Designing a minibinder against a bacterial PilT domain protein

A protein surface that mixes oily side chains, charges and exposed backbone poses a chemical problem: a binder has to displace water from it while compensating the polar groups it covers. The site on this target, a bacterial PilT domain protein, was such a surface.

Target sequence: MKYLVDTHILLWSFIEPEQLSKNVKIILLDENNDIYYSPINLWEISIKYSLKKLDLKGLKPEEFFEELDNSYYLCKEINNPDIITNYHLPLHHKDPFDRFLVWEAIRNDFVLITVDGSINEYKNDGLRTVN

Starting minibinder, 67 residues: MSVSEEVRRALREIEAGRDEAEVLFAVLIRLPRDSELYRYFRARLRGEISAEELAELVREYERRRRQ

This is the structural model for those sequences.
Amino acid sequence: MKYLVDTHILLWSFIEPEQLSKNVKIILLDENNDIYYSPINLWEISIKYSLKKLDLKGLKPEEFFEELDNSYYLCKEINNPDIITNYHLPLHHKDPFDRFLVWEAIRNDFVLITVDGSINEYKNDGLRTVN
Amino acid sequence: MSVSEEVRRALREIEAGRDEAEVLFAVLIRLPRDSELYRYFRARLRGEISAEELAELVREYERRRRQ
Repeated sequence: MKYLVDTHILLWSFIEPEQLSKNVKIILLDENNDIYYSPINLWEISIKYSLKKLDLKGLKPEEFFEELDNSYYLCKEINNPDIITNYHLPLHHKDPFDRFLVWEAIRNDFVLITVDGSINEYKNDGLRTVN
Repeated sequence: MSVSEEVRRALREIEAGRDEAEVLFAVLIRLPRDSELYRYFRARLRGEISAEELAELVREYERRRRQ
């Protein structure tokens, strides 16, 4: 199964694994699952770090990325259609990071791992989620 | 924290009797699935080796990397 993580799940994997549900830990550890992150996760991390809204427990964003890059997470490459076609996604949710991840999951047949229940309306648009 | 530091911490915490499942998750998530260290910690998670055997495998791995 292919999974895409939201930024909270990605961060918690390395910094605060105790925040992950038991179900999410099972999914992340199953060798039959392909676990993806998006460059959009990295952009969100960088922005929130610059705004002083993110505690990386003493790491700089580049140091966090080094750990991620050495891990078993796969990077989902973004192509221009994934970006420019986002306008097709209904406006249930306005956060551009969430909208991108939701649309990428729908377009590329990922199950989105997320704690955010506010995106459940997108299930009518083909979104699949787990927590 | 580096992979080496996380691995060494994990061995100490396992020996101290801490929640082994949480300790093993923290290490495994950081390792490439095709690495020797991943295989060793995965084997411990499955109960296929003892904590002592894990520690010995990790020490042998670190010795080989220094050559």

All structures and effects described here were predicted by a model, and none was tested experimentally. Each variant was compared with the parent sequence, meaning the best design up to that point.

E22→F + I29→L + R30→K, all in the binder's second helix, scored below the starting design. Originally, E22 formed a salt bridge with target K25, I29 lay against target L28, Y72 and Y73, and R30 paired with target E67 while touching target F14 and hydrogen bonding to its backbone. The variant could not be placed reliably, so the loss could not be traced to one replacement.

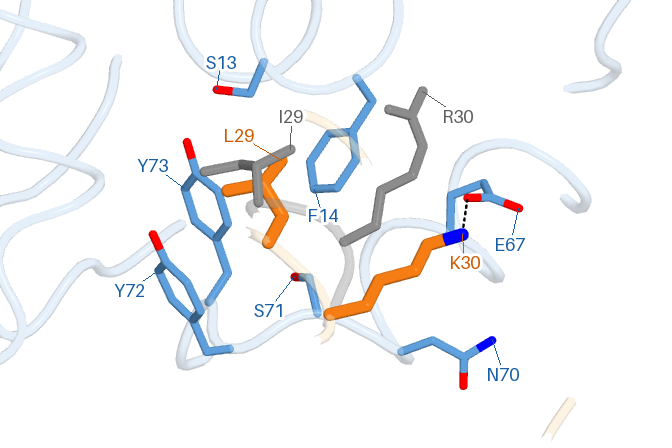
I29→L and R30→K near target F14, E67, Y72 and Y73, with old side chains gray, new ones orange and target residues blue. In every panel, a dashed line is a polar contact in that particular model; the text follows the consensus of the predictions, so the two can differ.

F25→H + L45→Y was predicted to be strongly deleterious. Binder F25, in the second helix, had covered target P17, L20, K25, L28 and L29, whereas L45, in the third, only grazed target L29. No dependable complex emerged, but the smaller, more polar histidine was plausibly a poor match for that largely hydrophobic patch.

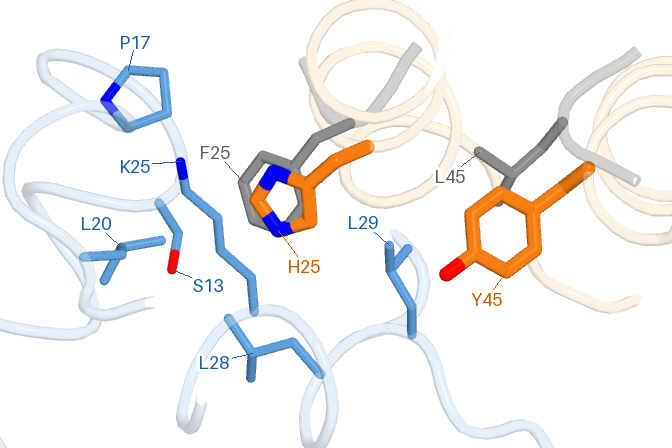
F25→H and L45→Y beside target P17, L20, K25, L28 and L29.

With L28→A + R42→Q + L45→A, the design was much less likely to bind, by the model, and its position became uncertain. Binder L28 and, more lightly, L45 had touched target L29. R42, in the third helix, had hydrogen bonded to that residue's backbone and formed a salt bridge with target E31. Shortening both leucines while removing the charge may have left this region with too little support.

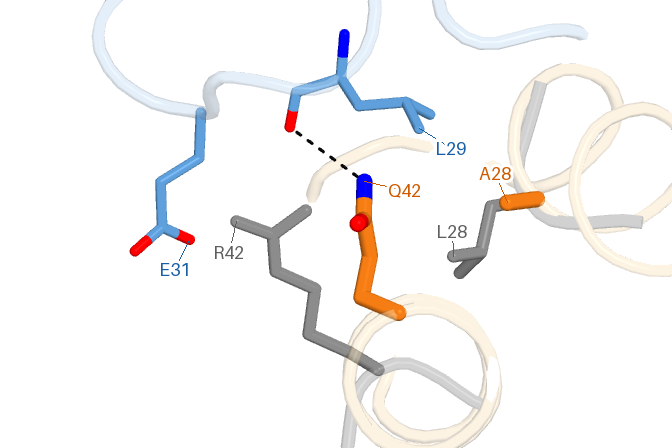
R42→Q and L28→A next to target L29 and E31.

E6→V + R42→M + L45→Y was predicted to be beneficial and became the parent sequence. Methionine gave up the arginine's hydrogen bond and salt bridge and only brushed the target, but Y45 rested against target L29 more fully than leucine had. Position 6, in the first helix, made no lasting contact either way. The added packing may have helped, and the tolerance of tyrosine here cast suspicion on F25→H in the earlier pair.

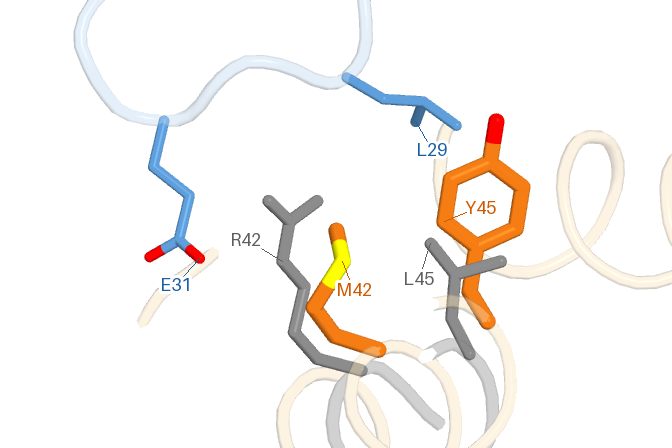
R42→M and L45→Y alongside target L29 and E31.

V7→A + E56→R scored above the parent sequence and was carried forward. These positions, in the first and fourth helices, had no persistent contact with the target before or after. Elsewhere, binder E22 lost its salt bridge to target K25, and binder R33 lost its contacts with target E31. The contacts did not explain the gain.

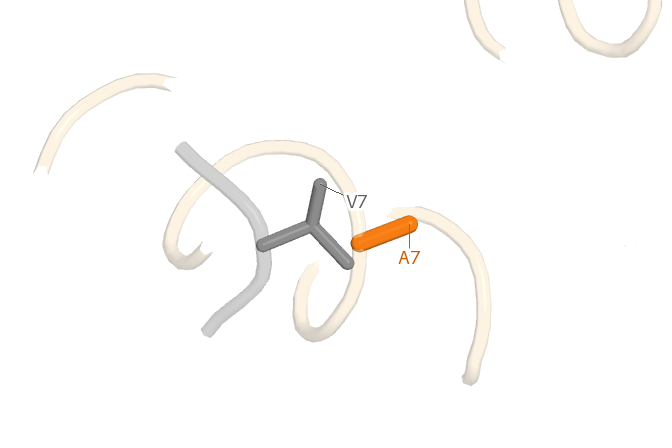
V7→A in the binder, with no target residue close enough to draw.

R33→H + Y45→I scored far below the parent sequence. From the loop after the second helix, R33 had reached the backbone of target N33 and leaned on target Y72, while Y45 had covered target L29. The model found no convincing arrangement for the variant. Histidine may have lacked the necessary reach, and isoleucine, branched near the backbone, may have fitted poorly.

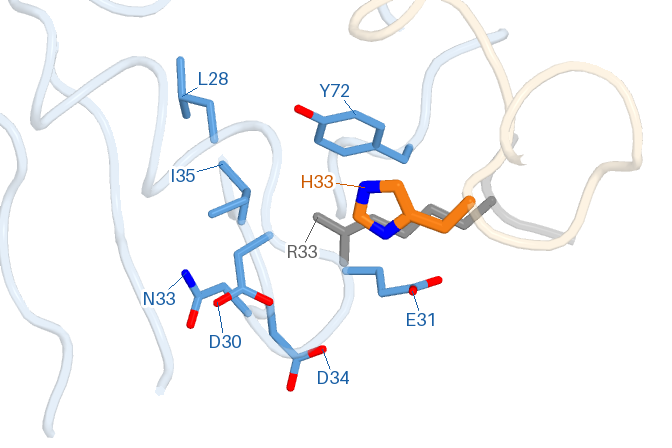
R33→H near target E31, N33 and Y72.

By the model, P32→K + Y45→K was more likely to bind, and it became the parent sequence. In the binder's loop, P32 had only skimmed target N70, S71 and Y72. Lysine lay against target N70 and S71 and hydrogen bonded to the backbone of target D69 and S71, a plausible source of the gain because proline has no hydrogen bond donor. K45 kept the contact with target L29, probably through the hydrocarbon part of its side chain.

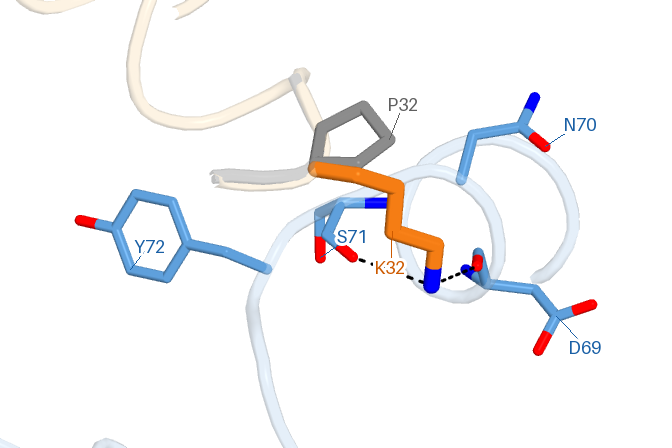
P32→K beside target D69, N70, S71 and Y72.

The prediction for K32→P + M42→W + K45→I was strongly deleterious, with no reliable placement. Restoring proline removed the lysine that had bonded to the target backbone. M42 had by now settled against target E31, where tryptophan may have been too bulky, and isoleucine again replaced a longer side chain beside target L29.

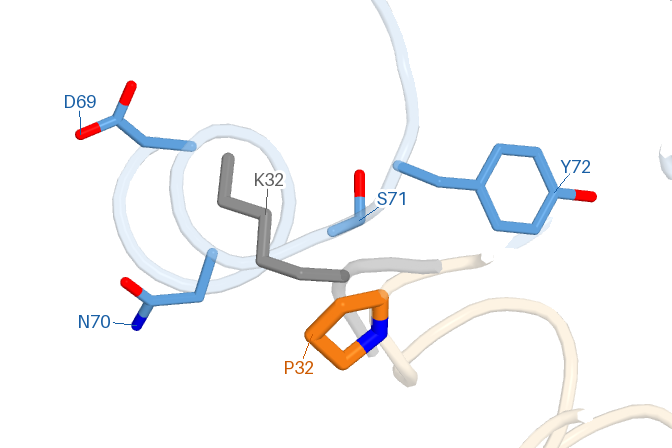
K32→P with target D69, N70, S71 and Y72.

F25→E + I29→M + R46→L was also much less likely to bind, by the model. F25 and I29 had covered the target's leucines and tyrosines, and R46, in the third helix, had formed a salt bridge with target E31. The new geometry was uncertain, but placing a carboxylate on a hydrophobic patch while removing a charge pair would be expected to be costly.

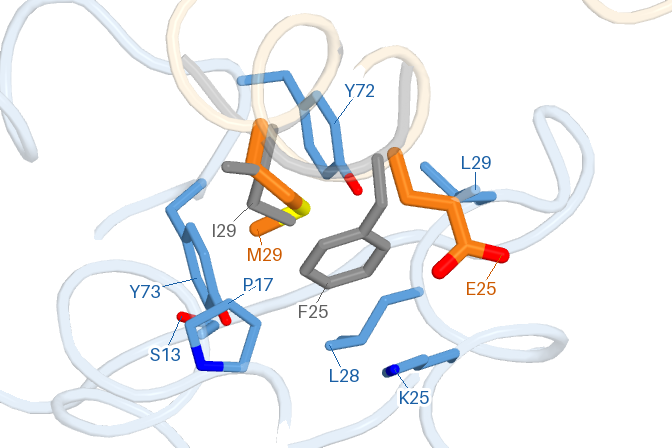
I29→M and F25→E, laid onto the earlier design's pose, near target P17, L28, L29, Y72 and Y73.

I29→H + R30→W + R33→K scored far below the parent sequence and gave no trustworthy complex. Histidine brought polarity to a position that had faced target L28, Y72 and Y73. Tryptophan could not reproduce the salt bridge from R30 to target E67, and lysine altered the side chain reaching target N33. Any of these could have contributed.

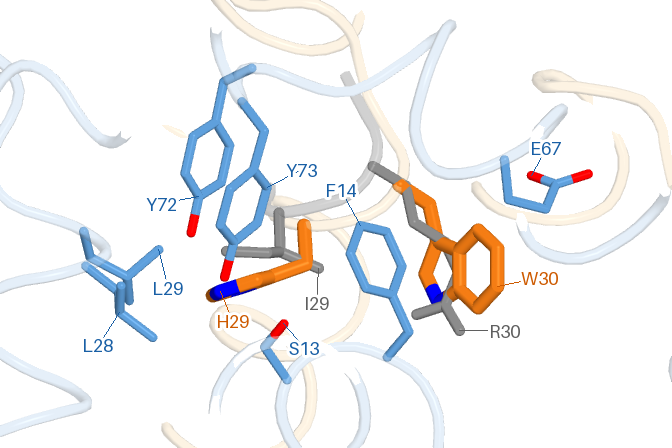
I29→H and R30→W among target F14, L28, E67, Y72 and Y73.

I29→Y + R33→M was predicted to be highly deleterious. With the binder's position unresolved, the causes could only be inferred: tyrosine may have crowded the space that I29 filled beside target Y72, and methionine's side chain could not donate a hydrogen bond to the backbone of target N33.

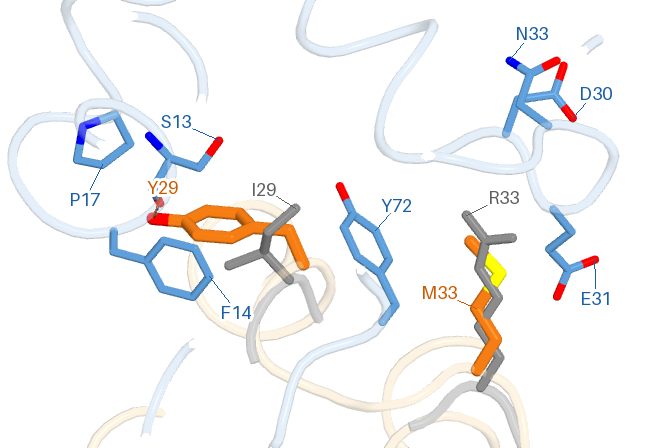
I29→Y and R33→M near target F14, E31, N33 and Y72.

M1→F + R33→K scored below the parent sequence. The binder's first residue remained marginal, brushing target N70. K33 preserved arginine's contacts and added a hydrogen bond to the backbone of target E31. However, binder I29 exchanged target L28 and Y73 for F14, and binder Y38 lost touch with target E31. The disturbed packing may have outweighed the extra bond.

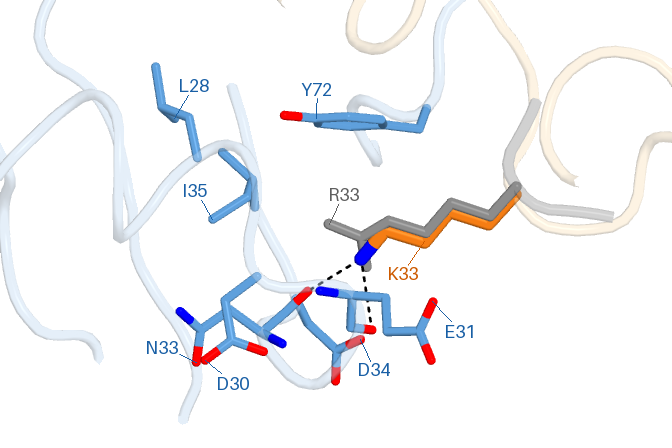
R33→K beside target E31, N33 and Y72.

The model rated K32→E + R33→L + R46→H far less likely to bind and could not settle on a complex. These replacements removed basic side chains that had bonded to the target backbone or paired with target E31. Glutamate at position 32 may also have been repelled by target D69 and nearby backbone carbonyls.

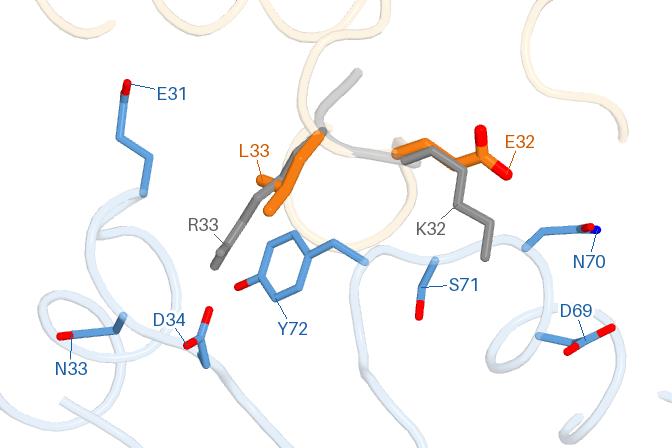
R33→L and K32→E near target E31, N33, D69, S71 and Y72.

For L28→A + K32→M, the predicted effect was strongly deleterious. M32 still lay against target N70 and S71, but the backbone hydrogen bonds were gone. A28 only grazed target L29 and Y72, and binder M42 lost its packing against target E31. This suggested that a long side chain alone was insufficient at position 32, although the shortened leucine could also have accounted for the drop.

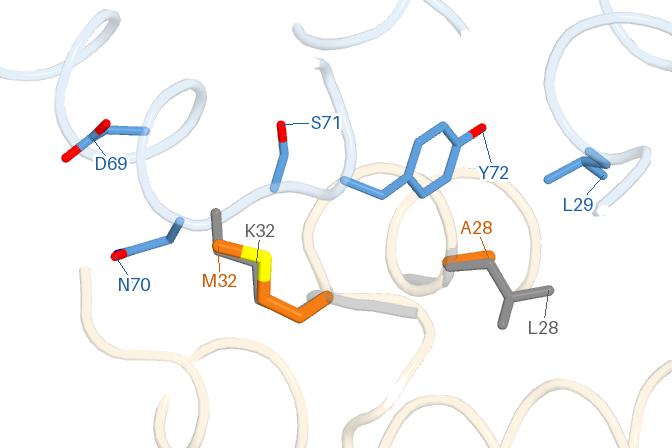
K32→M and L28→A alongside target L29, N70, S71 and Y72.

F25→S + R30→V + K32→H scored far below the parent sequence, with no credible placement. Serine removed the ring covering the hydrophobic patch, valine could not pair with target E67, and histidine probably lacked lysine's reach toward the backbone of target D69 and S71.

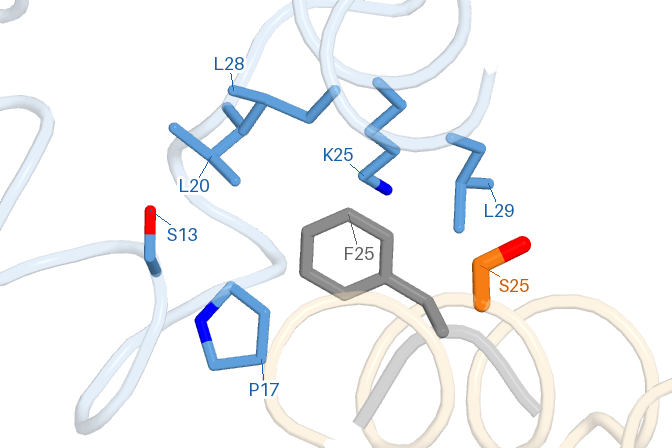
F25→S facing target S13, P17, L20, K25, L28 and L29.

R30→E + Y38→E was predicted to be severely deleterious. R30 had paired with target E67, and Y38, in the third helix, had rested on target E31 and Y72. The new contacts could not be established, but both replacements put negative charge where the binder had faced a glutamate, making repulsion a reasonable explanation.

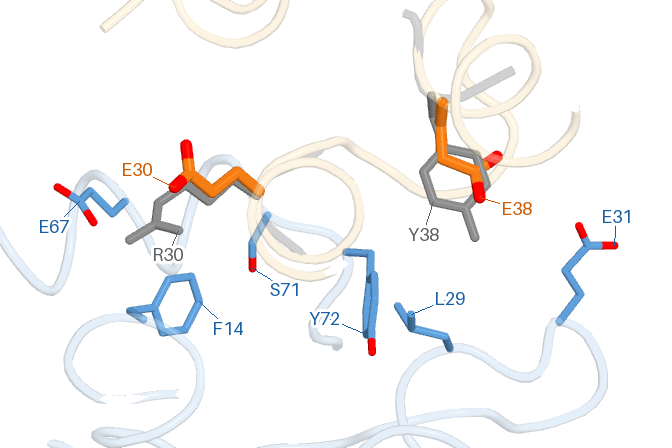
R30→E and Y38→E near target F14, E31, E67 and Y72.

The best design overall carried E6→V + V7→A + P32→K + R42→M + L45→K + E56→R. It scored far above the starting design, and its interface was predicted with confidence.

Final sequence: MSVSEVARRALREIEAGRDEAEVLFAVLIRLKRDSELYRYFMARKRGEISAEELARLVREYERRRRQ

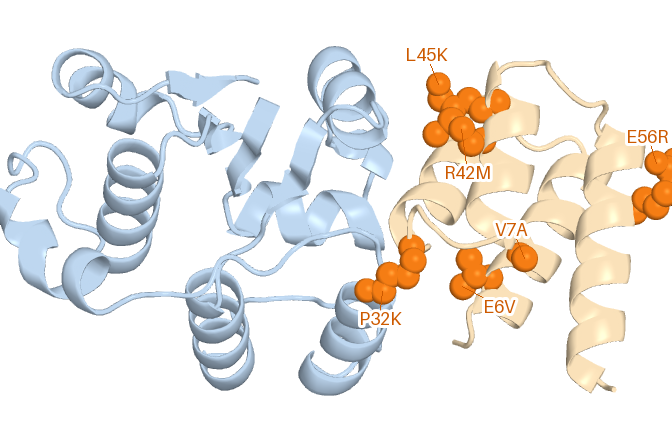
The whole final complex, with the target pale blue, the binder pale orange and side chains that differ from the start as orange spheres.

The predictions favored a hydrophobic center on the binder's second helix: an aromatic F25 over the patch around target P17, L20, L28 and L29, a leucine at 28 against target L29, and an isoleucine at 29 beside target Y72 and Y73. In the third helix, Y38, M42 and K45 extended the packing over target Y72, E31 and L29, with position 45 accepting quite different side chains.

Around that center, the model preferred long, positively charged hydrogen bond donors. Binder R30 and R46 paired with target E67 and E31, respectively, while K32 and R33 reached the target backbone and the backbone of binder L31 bonded to that of target Y72. Because replacements always came in groups, these individual preferences remained inferences. Taken together, the predictions argued against small or polar residues in the hydrophobic center, loss of the loop's donors, and acidic side chains facing the target's carboxylates.